Interface mutations in a minibinder against Pseudomonas putida GrpE

A histidine at the end of a helix stands out beside the largely nonpolar surface considered here on GrpE from Pseudomonas putida, the nucleotide exchange factor of the chaperone DnaK. All complexes are modeled, and all binding outcomes are predicted from them rather than measured.

Target sequence: MADEQLNEKDLNVEETGAGNAADTRVLELEEQLAAAKDQALRAVADLQNVRRRAEQDVEKAHKFALEKFSSDLLPVIDSLELALAHSSAEDEHVKQIREGVELTLKMFQDTLKRYNLEAVDPHGQPFNPEHHQAMAMQENAEVEPNSVLNVFQKGYLLNGRLLRPAMVVVSKAPSAAQPSINEKA

Starting binder, 67 residues in two helices joined by a loop: AEEEARAIRMSRGLGQTLLRLAARLANSPPGDDPDSQVIIASLIRAADLLFEIVRSMEEAARRLAGA

Modelled complex:
């Protein structure tokens, strides 16, 4: 009992070799404990980051799958619209098939609206390079230059993001004014 | 997952319906006129595209189910 109190009173008087070795070991163990705690905290943080990243990756995968599904359906819609463009109302049998195709196309369109798929069909509108792709330019004096004259293939947006542009023919000003007839000989 | 299965079934059924419509037009006069031929070809192409989409979705579903 008394010997322990003397040790508490004069730690600096301890034999340097033994006291230094014990102090050094305590410091080493404290450093190892701190390092182990830091490593554990980093492991927990890493686990949380991995989980958060995995949740983000799953959400990205669902959005990508929806975009791919919608993009793959666009040629189907195009083919149905082509069939309608070539159908005539004069033949009763063709009219009956046309009505079936129209109903089918409407069912597709109604379904795709629930997934926020929007058509870009800009006939008669100004050309918009963000949503349209000009396949050709055609001189036309009757419309404003840089206007969409014809839509060869509709574009589509999914949740406001462009899946494909509308493929269009764009107006341009007629070739620089042909000189007036005033140049006659 | 269940929404994908329903989309697969709907797409396959629609492709079959388009083929039936094409066959009705092909078997009716005047199925040989140019406009009827374009309609028939367009319906068949749409059905083929739907079947390709179905195969792609089924393949993706198998990859996700694989452990």
């Amino acid at each position: 009992m008394a010997d322990e109190q003397l040790n508490e009173k004069d730690l600096n008087v301890e034999e340097t070799g033994a006291g230094n070795a014990a102090d050094t070991r305590v410091l080493e163990l404290e450093e190892q404990l701190a390092a182990a705690k830091d490593q554990a905290l980093r492991a927990v943080a890493d686990l949380q980051n991995v989980r958060r990243r995995a949740e983000q990756d799953v959400e990205k995968a669902h959005k990508f799958a929806l975009e791919k599904f919608s993009s793959d359906l666009l040629p189907v819609i195009d083919s149905l619209e082509l069939a309608l463009a070539h159908s005539s109302a004069e033949d009763e049998h063709v009219k009956q098939i046309r009505e079936g195709v129209e109903l089918t196309l409407k069912m597709f369109q109604d379904t795709l609206k629930r997934y926020n798929l929007e058509a870009v069909d800009p006939h008669g509108q100004p050309f918009n390079p963000e949503h349209h792709q000009a396949m050709a330019m055609q001189e036309n004096a009757e419309v404003e230059p840089n206007s969409v004259l014809n839509v060869f293939q509709k574009g589509y947006l999914l949740n406001g993001r462009l899946l494909r542009p509308a493929m269009v023919v764009v107006s341009k000003a007629p070739s620089a004014a042909q000189p007036s007839i005033n140049e006659k000989a | 997952a269940e929404e994908e299965a329903r989309a697969i079934r709907m797409s396959r059924g629609l492709g079959q319906t388009l083929l039936r419509l094409a066959a009705r037009l092909a078997n009716s006069p005047p199925g040989d006129d140019p406009d009827s031929q374009v309609i028939i070809a367009s319906l068949i192409r749409a059905a083929d595209l739907l079947f390709e989409i179905v195969r792609s979705m089924e393949e993706a579903a198998r990859r996700l189910a694989g452990a």

Each step mutates the incumbent, the best design so far, and is compared with it.

1. M10Y puts an aromatic ring in the binder's first helix. Met10 has no assignable contacts, because the starting design cannot be placed reliably on the target. The prediction is that M10Y does nothing for binding. The variant's placement is also uncertain, and the start remains the incumbent.

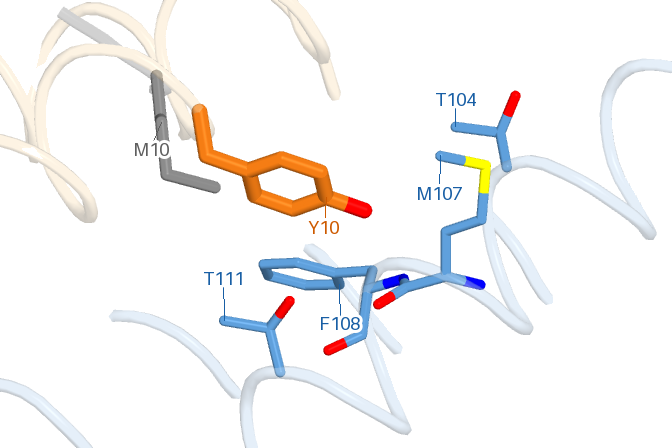
M10Y with target Thr104, Met107, Phe108 and Thr111, showing the old side chain in gray, the new one in orange and target residues in blue. These views use one predicted model apiece and draw its polar contacts as dashes; the description keeps to bonds found in a majority of the models.

2. L25N exchanges a first-helix leucine, whose partners are undefined, for a polar amide. The variant is expected to bind as poorly as the start. No dependable pose emerges, and the leucine stays.

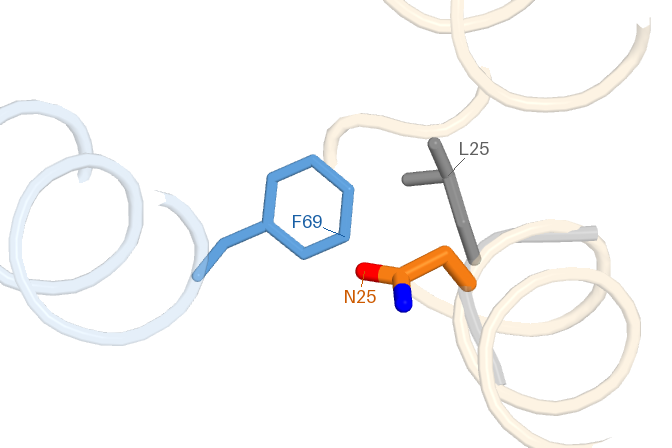
L25N with target Phe69, the old binder overlaid on the new pose.

3. V38S replaces a second-helix valine of unknown contacts with a small polar residue. Under V38S, the predicted affinity stays poor. The model again fails to settle on an arrangement, and the mutation is dropped.

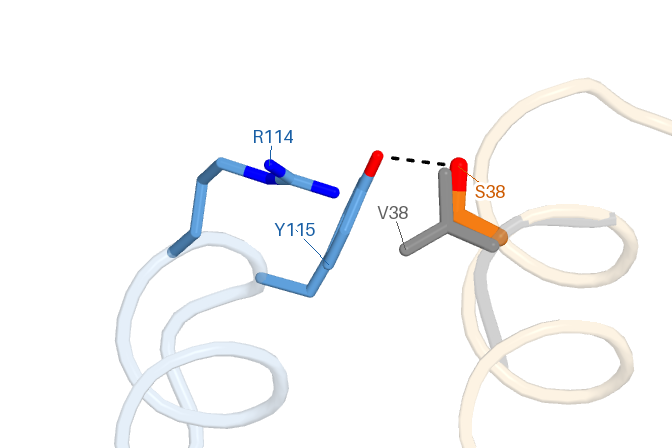
V38S with target Arg114 and Tyr115, the old binder overlaid on the new pose.

4. L50I moves a side-chain branch nearer the backbone of the second helix, where binder Leu50 has no established partner. The computed effect on binding is nil. The complex remains too uncertain to interpret, and leucine is retained.

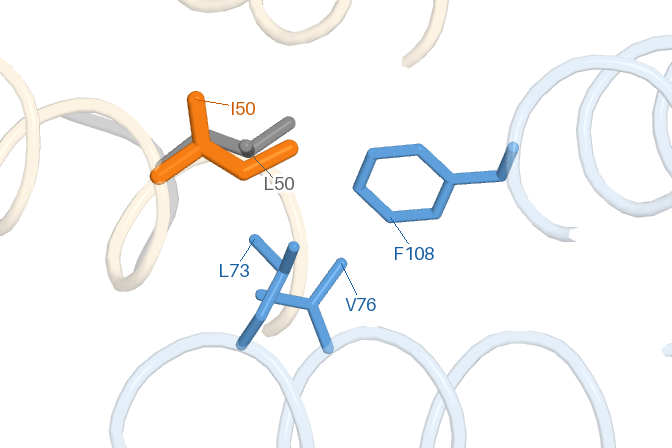
L50I with target Leu73, Val76 and Phe108.

5. A46W substitutes a bulky indole for a second-helix methyl group whose contacts are unresolved. The variant is predicted to bind no better or worse than the start. The added nonpolar surface yields no trustworthy pose, so alanine stays.

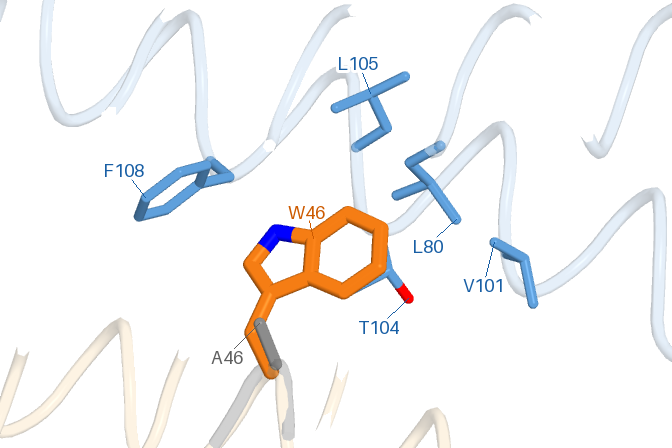
A46W with target Leu80, Val101, Thr104, Leu105 and Phe108, the old binder overlaid on the new pose.

6. S42M places a long, flexible side chain in the second helix, where binder Ser42 has no defined contacts. Under S42M, the modeled affinity does not move. The binder's position is still in doubt, and the start remains the incumbent.

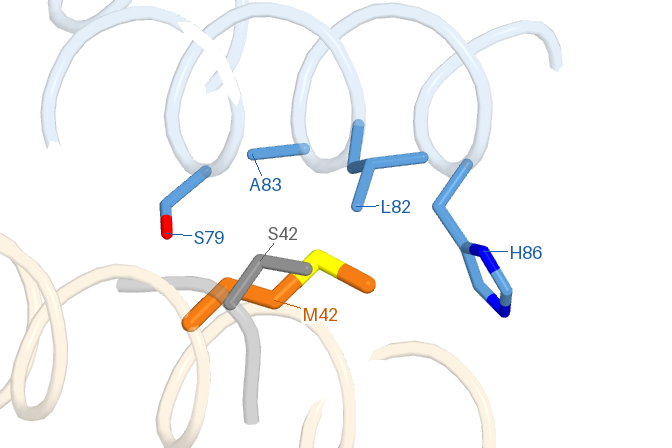
S42M with target Ser79, Leu82, Ala83 and His86.

7. P30V replaces the second of two consecutive prolines in the binder's connecting loop, a residue with no assignable contacts. The prediction is a large gain in binding. The binder now takes a defined pose, with its Val30 resting against Asp91 in a target loop. That contact seems too modest to explain the whole gain, and removing the proline's backbone constraint may let the loop and helices seat together. P30V is carried forward.

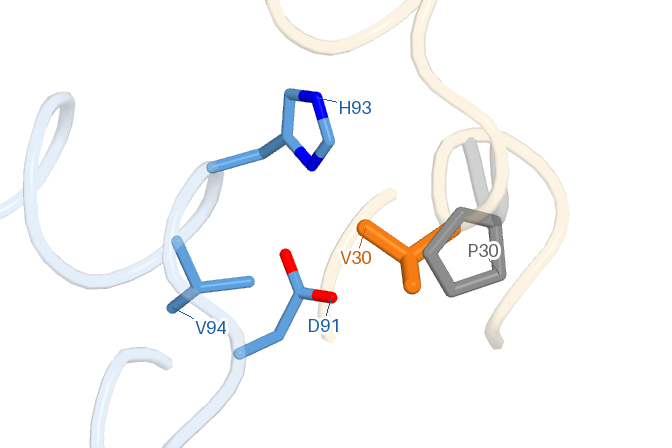
P30V with target Asp91, His93 and Val94.

8. S28N enlarges a binder loop serine that lies against target His93. In the prediction, the variant probably binds worse. Asn28 keeps that contact and adds a hydrogen bond to His93, but binder Pro29 loses its contact with the same histidine. Farther away, binder Glu3 gains target His62 and binder Ala7 gains target Phe69. The larger amide may disturb the loop's fit enough to outweigh these additions. Serine stays.

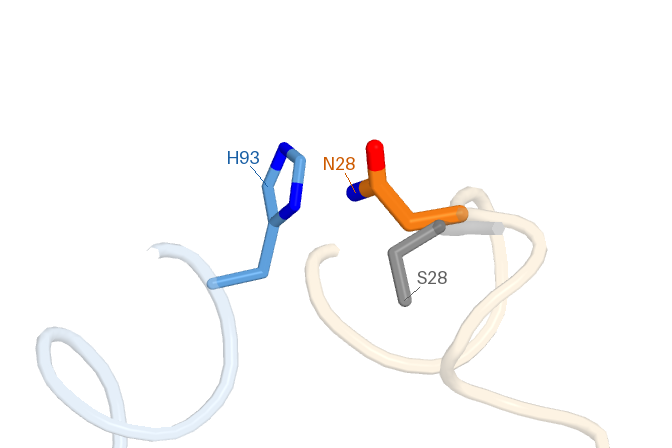
S28N with target His93.

9. R24N shortens and neutralizes a first-helix arginine that only grazes target Gln96. Under R24N, the predicted affinity moves downward. Asn24 just reaches target His93, while binder Leu21, Pro29 and Asp35 lose their packing against target Gly100, His93 and His86, respectively. Binder Glu4, Met10 and Leu14 gain contacts, apparently without compensating. The arginine may help position the loop end of the binder despite its slight direct contact, and it is retained.

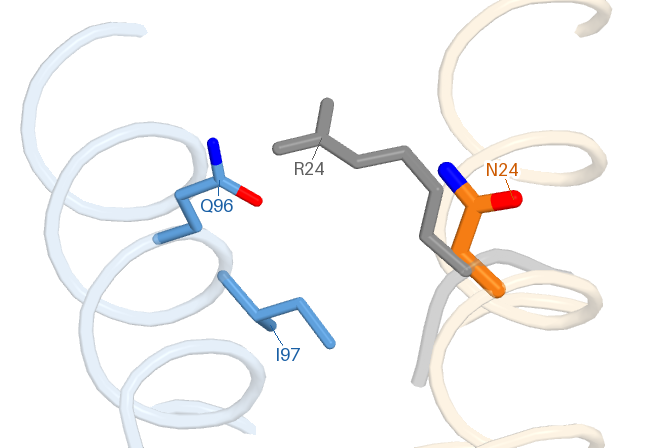
R24N with target Gln96 and Ile97.

10. P29T replaces the binder loop proline that sits against target His93. The predicted effect on binding is negligible. Thr29 only brushes His93, and distant binder Glu3 forms a salt bridge with target Arg114. These changes may offset each other, and removing a loop proline does not appear helpful in itself. The incumbent keeps Pro29.

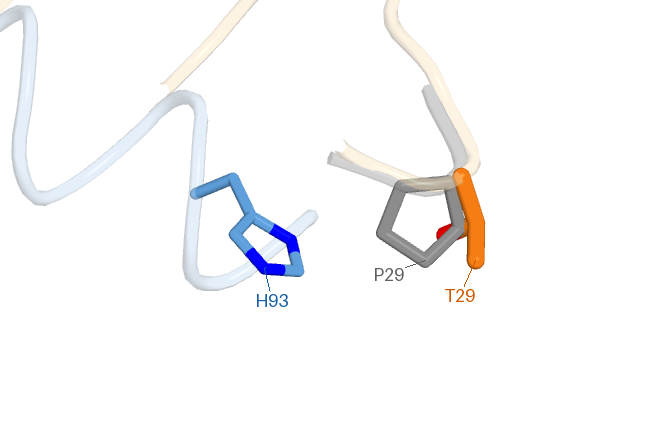
P29T with target His93.

11. A1S adds a hydroxyl to the binder's first residue, which has no persistent contact with the target. The variant is predicted to bind better. Ser1 has no lasting partner either, so the contacts do not explain the result. Serine can cap the start of a helix, which is one possible reason. A1S joins P30V in the incumbent.

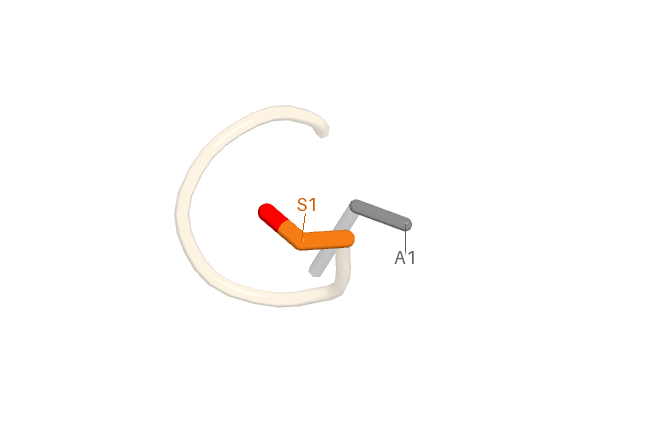
A1S, with no target residue near enough to be drawn.

12. L14A trims a first-helix leucine that lies against target Met107 and Phe108. Under L14A, the computed affinity moves upward. Ala14 retains only Phe108, but binder Glu4 now hydrogen-bonds to target His62 and sits against both His62 and Ala65. The smaller side chain may let the helix settle closer, bringing its amino-terminal end onto the target. L14A is carried forward with A1S and P30V.

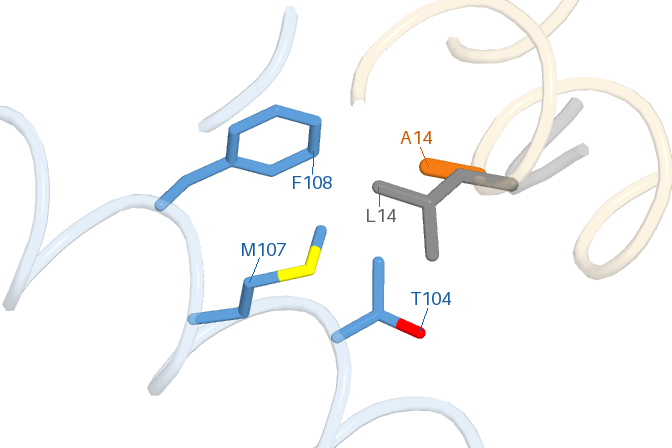
L14A with target Thr104, Met107 and Phe108.

13. S42F introduces an aromatic ring where binder Ser42 meets target Ala83. The prediction is essentially unchanged binding. Phe42 spreads across target Ser79, Leu82 and Ala83, and binder Ser1 reaches target His62. However, binder Asp35 loses its hydrogen bond and packing with target His86, the helix-end histidine, and binder Ile39 leaves Ala83. The ring seems to gain contact at its neighbors' expense, and serine stays.

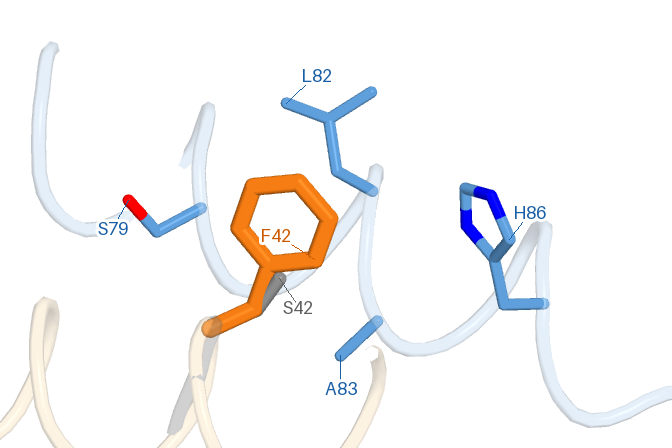
S42F with target Ser79, Leu82, Ala83 and His86.

14. L25Y substitutes tyrosine for a first-helix leucine that rests on target Ile97. The variant is expected to bind about as well as the incumbent. Tyr25 keeps Ile97, reaches target Val94 and hydrogen-bonds to target Ser87. Among other shifts, binder Val30 moves from target Asp91 to His93, which binder Ser28 releases, and binder Arg6 approaches the like-charged target Arg114. Gains and costs plausibly cancel. Leucine is retained.

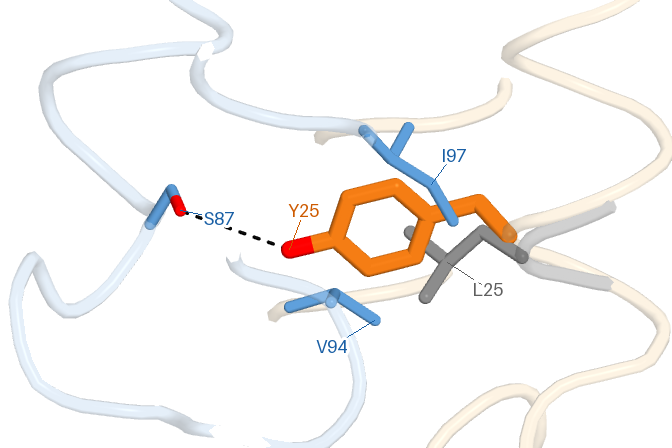
L25Y with target Ser87, Val94 and Ile97.

15. V38I adds a carbon to a second-helix valine that touches target Leu82 and His86. Under V38I, the predicted affinity hardly moves. Ile38 contacts only His86, and binder Met10 loses target Phe69. The extra bulk appears to offer no advantage here, and valine stays.

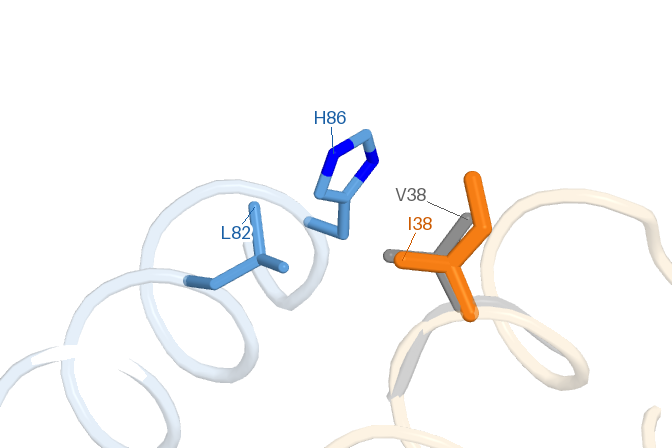
V38I with target Leu82 and His86.

The best design in the series carries A1S, L14A and P30V. It has a confidently modeled interface and is predicted to bind far better than the start.

Final sequence: SEEEARAIRMSRGAGQTLLRLAARLANSPVGDDPDSQVIIASLIRAADLLFEIVRSMEEAARRLAGA

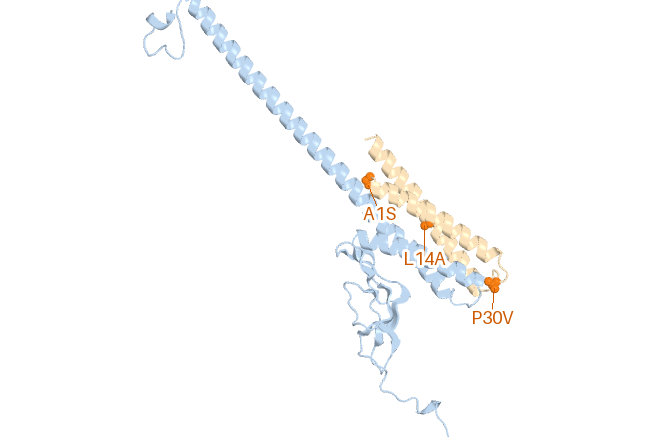
The whole final complex, with the target in pale blue, the binder in pale orange and side chains that differ from the start as orange spheres.

The predictions favor a binder that lays a nonpolar face along the target's helices. From the binder's first helix, Met10 covers target Phe69, Met107, Phe108 and Thr111, Leu18 meets target Leu80 and Thr104, and Leu21 and Leu25 share target Ile97. From its second helix, Leu43, Ala46, Leu49 and Leu50 cover a patch including target Val76, Leu80, Val101 and Phe108, while Ile53 and Met57 converge on target Phe69. Hydrogen-bonding side chains border this face, pairing binder Glu4, Asp35 and Arg45 with target His62, His86 and Ser79, respectively. Most of these roles rest on the final model alone, and substitutions made without a reliable pose say little about what a position tolerates.

Among the tested positions, the predictions most strongly favor valine over proline at binder position 30. They also favor alanine over leucine at 14, opposite target Phe108, and serine at 1. They argue against asparagine in place of Arg24, and probably in place of Ser28. The larger side chains tried at 25, 38 and 42 bring no predicted benefit, so any added contact is best weighed against the contacts it displaces.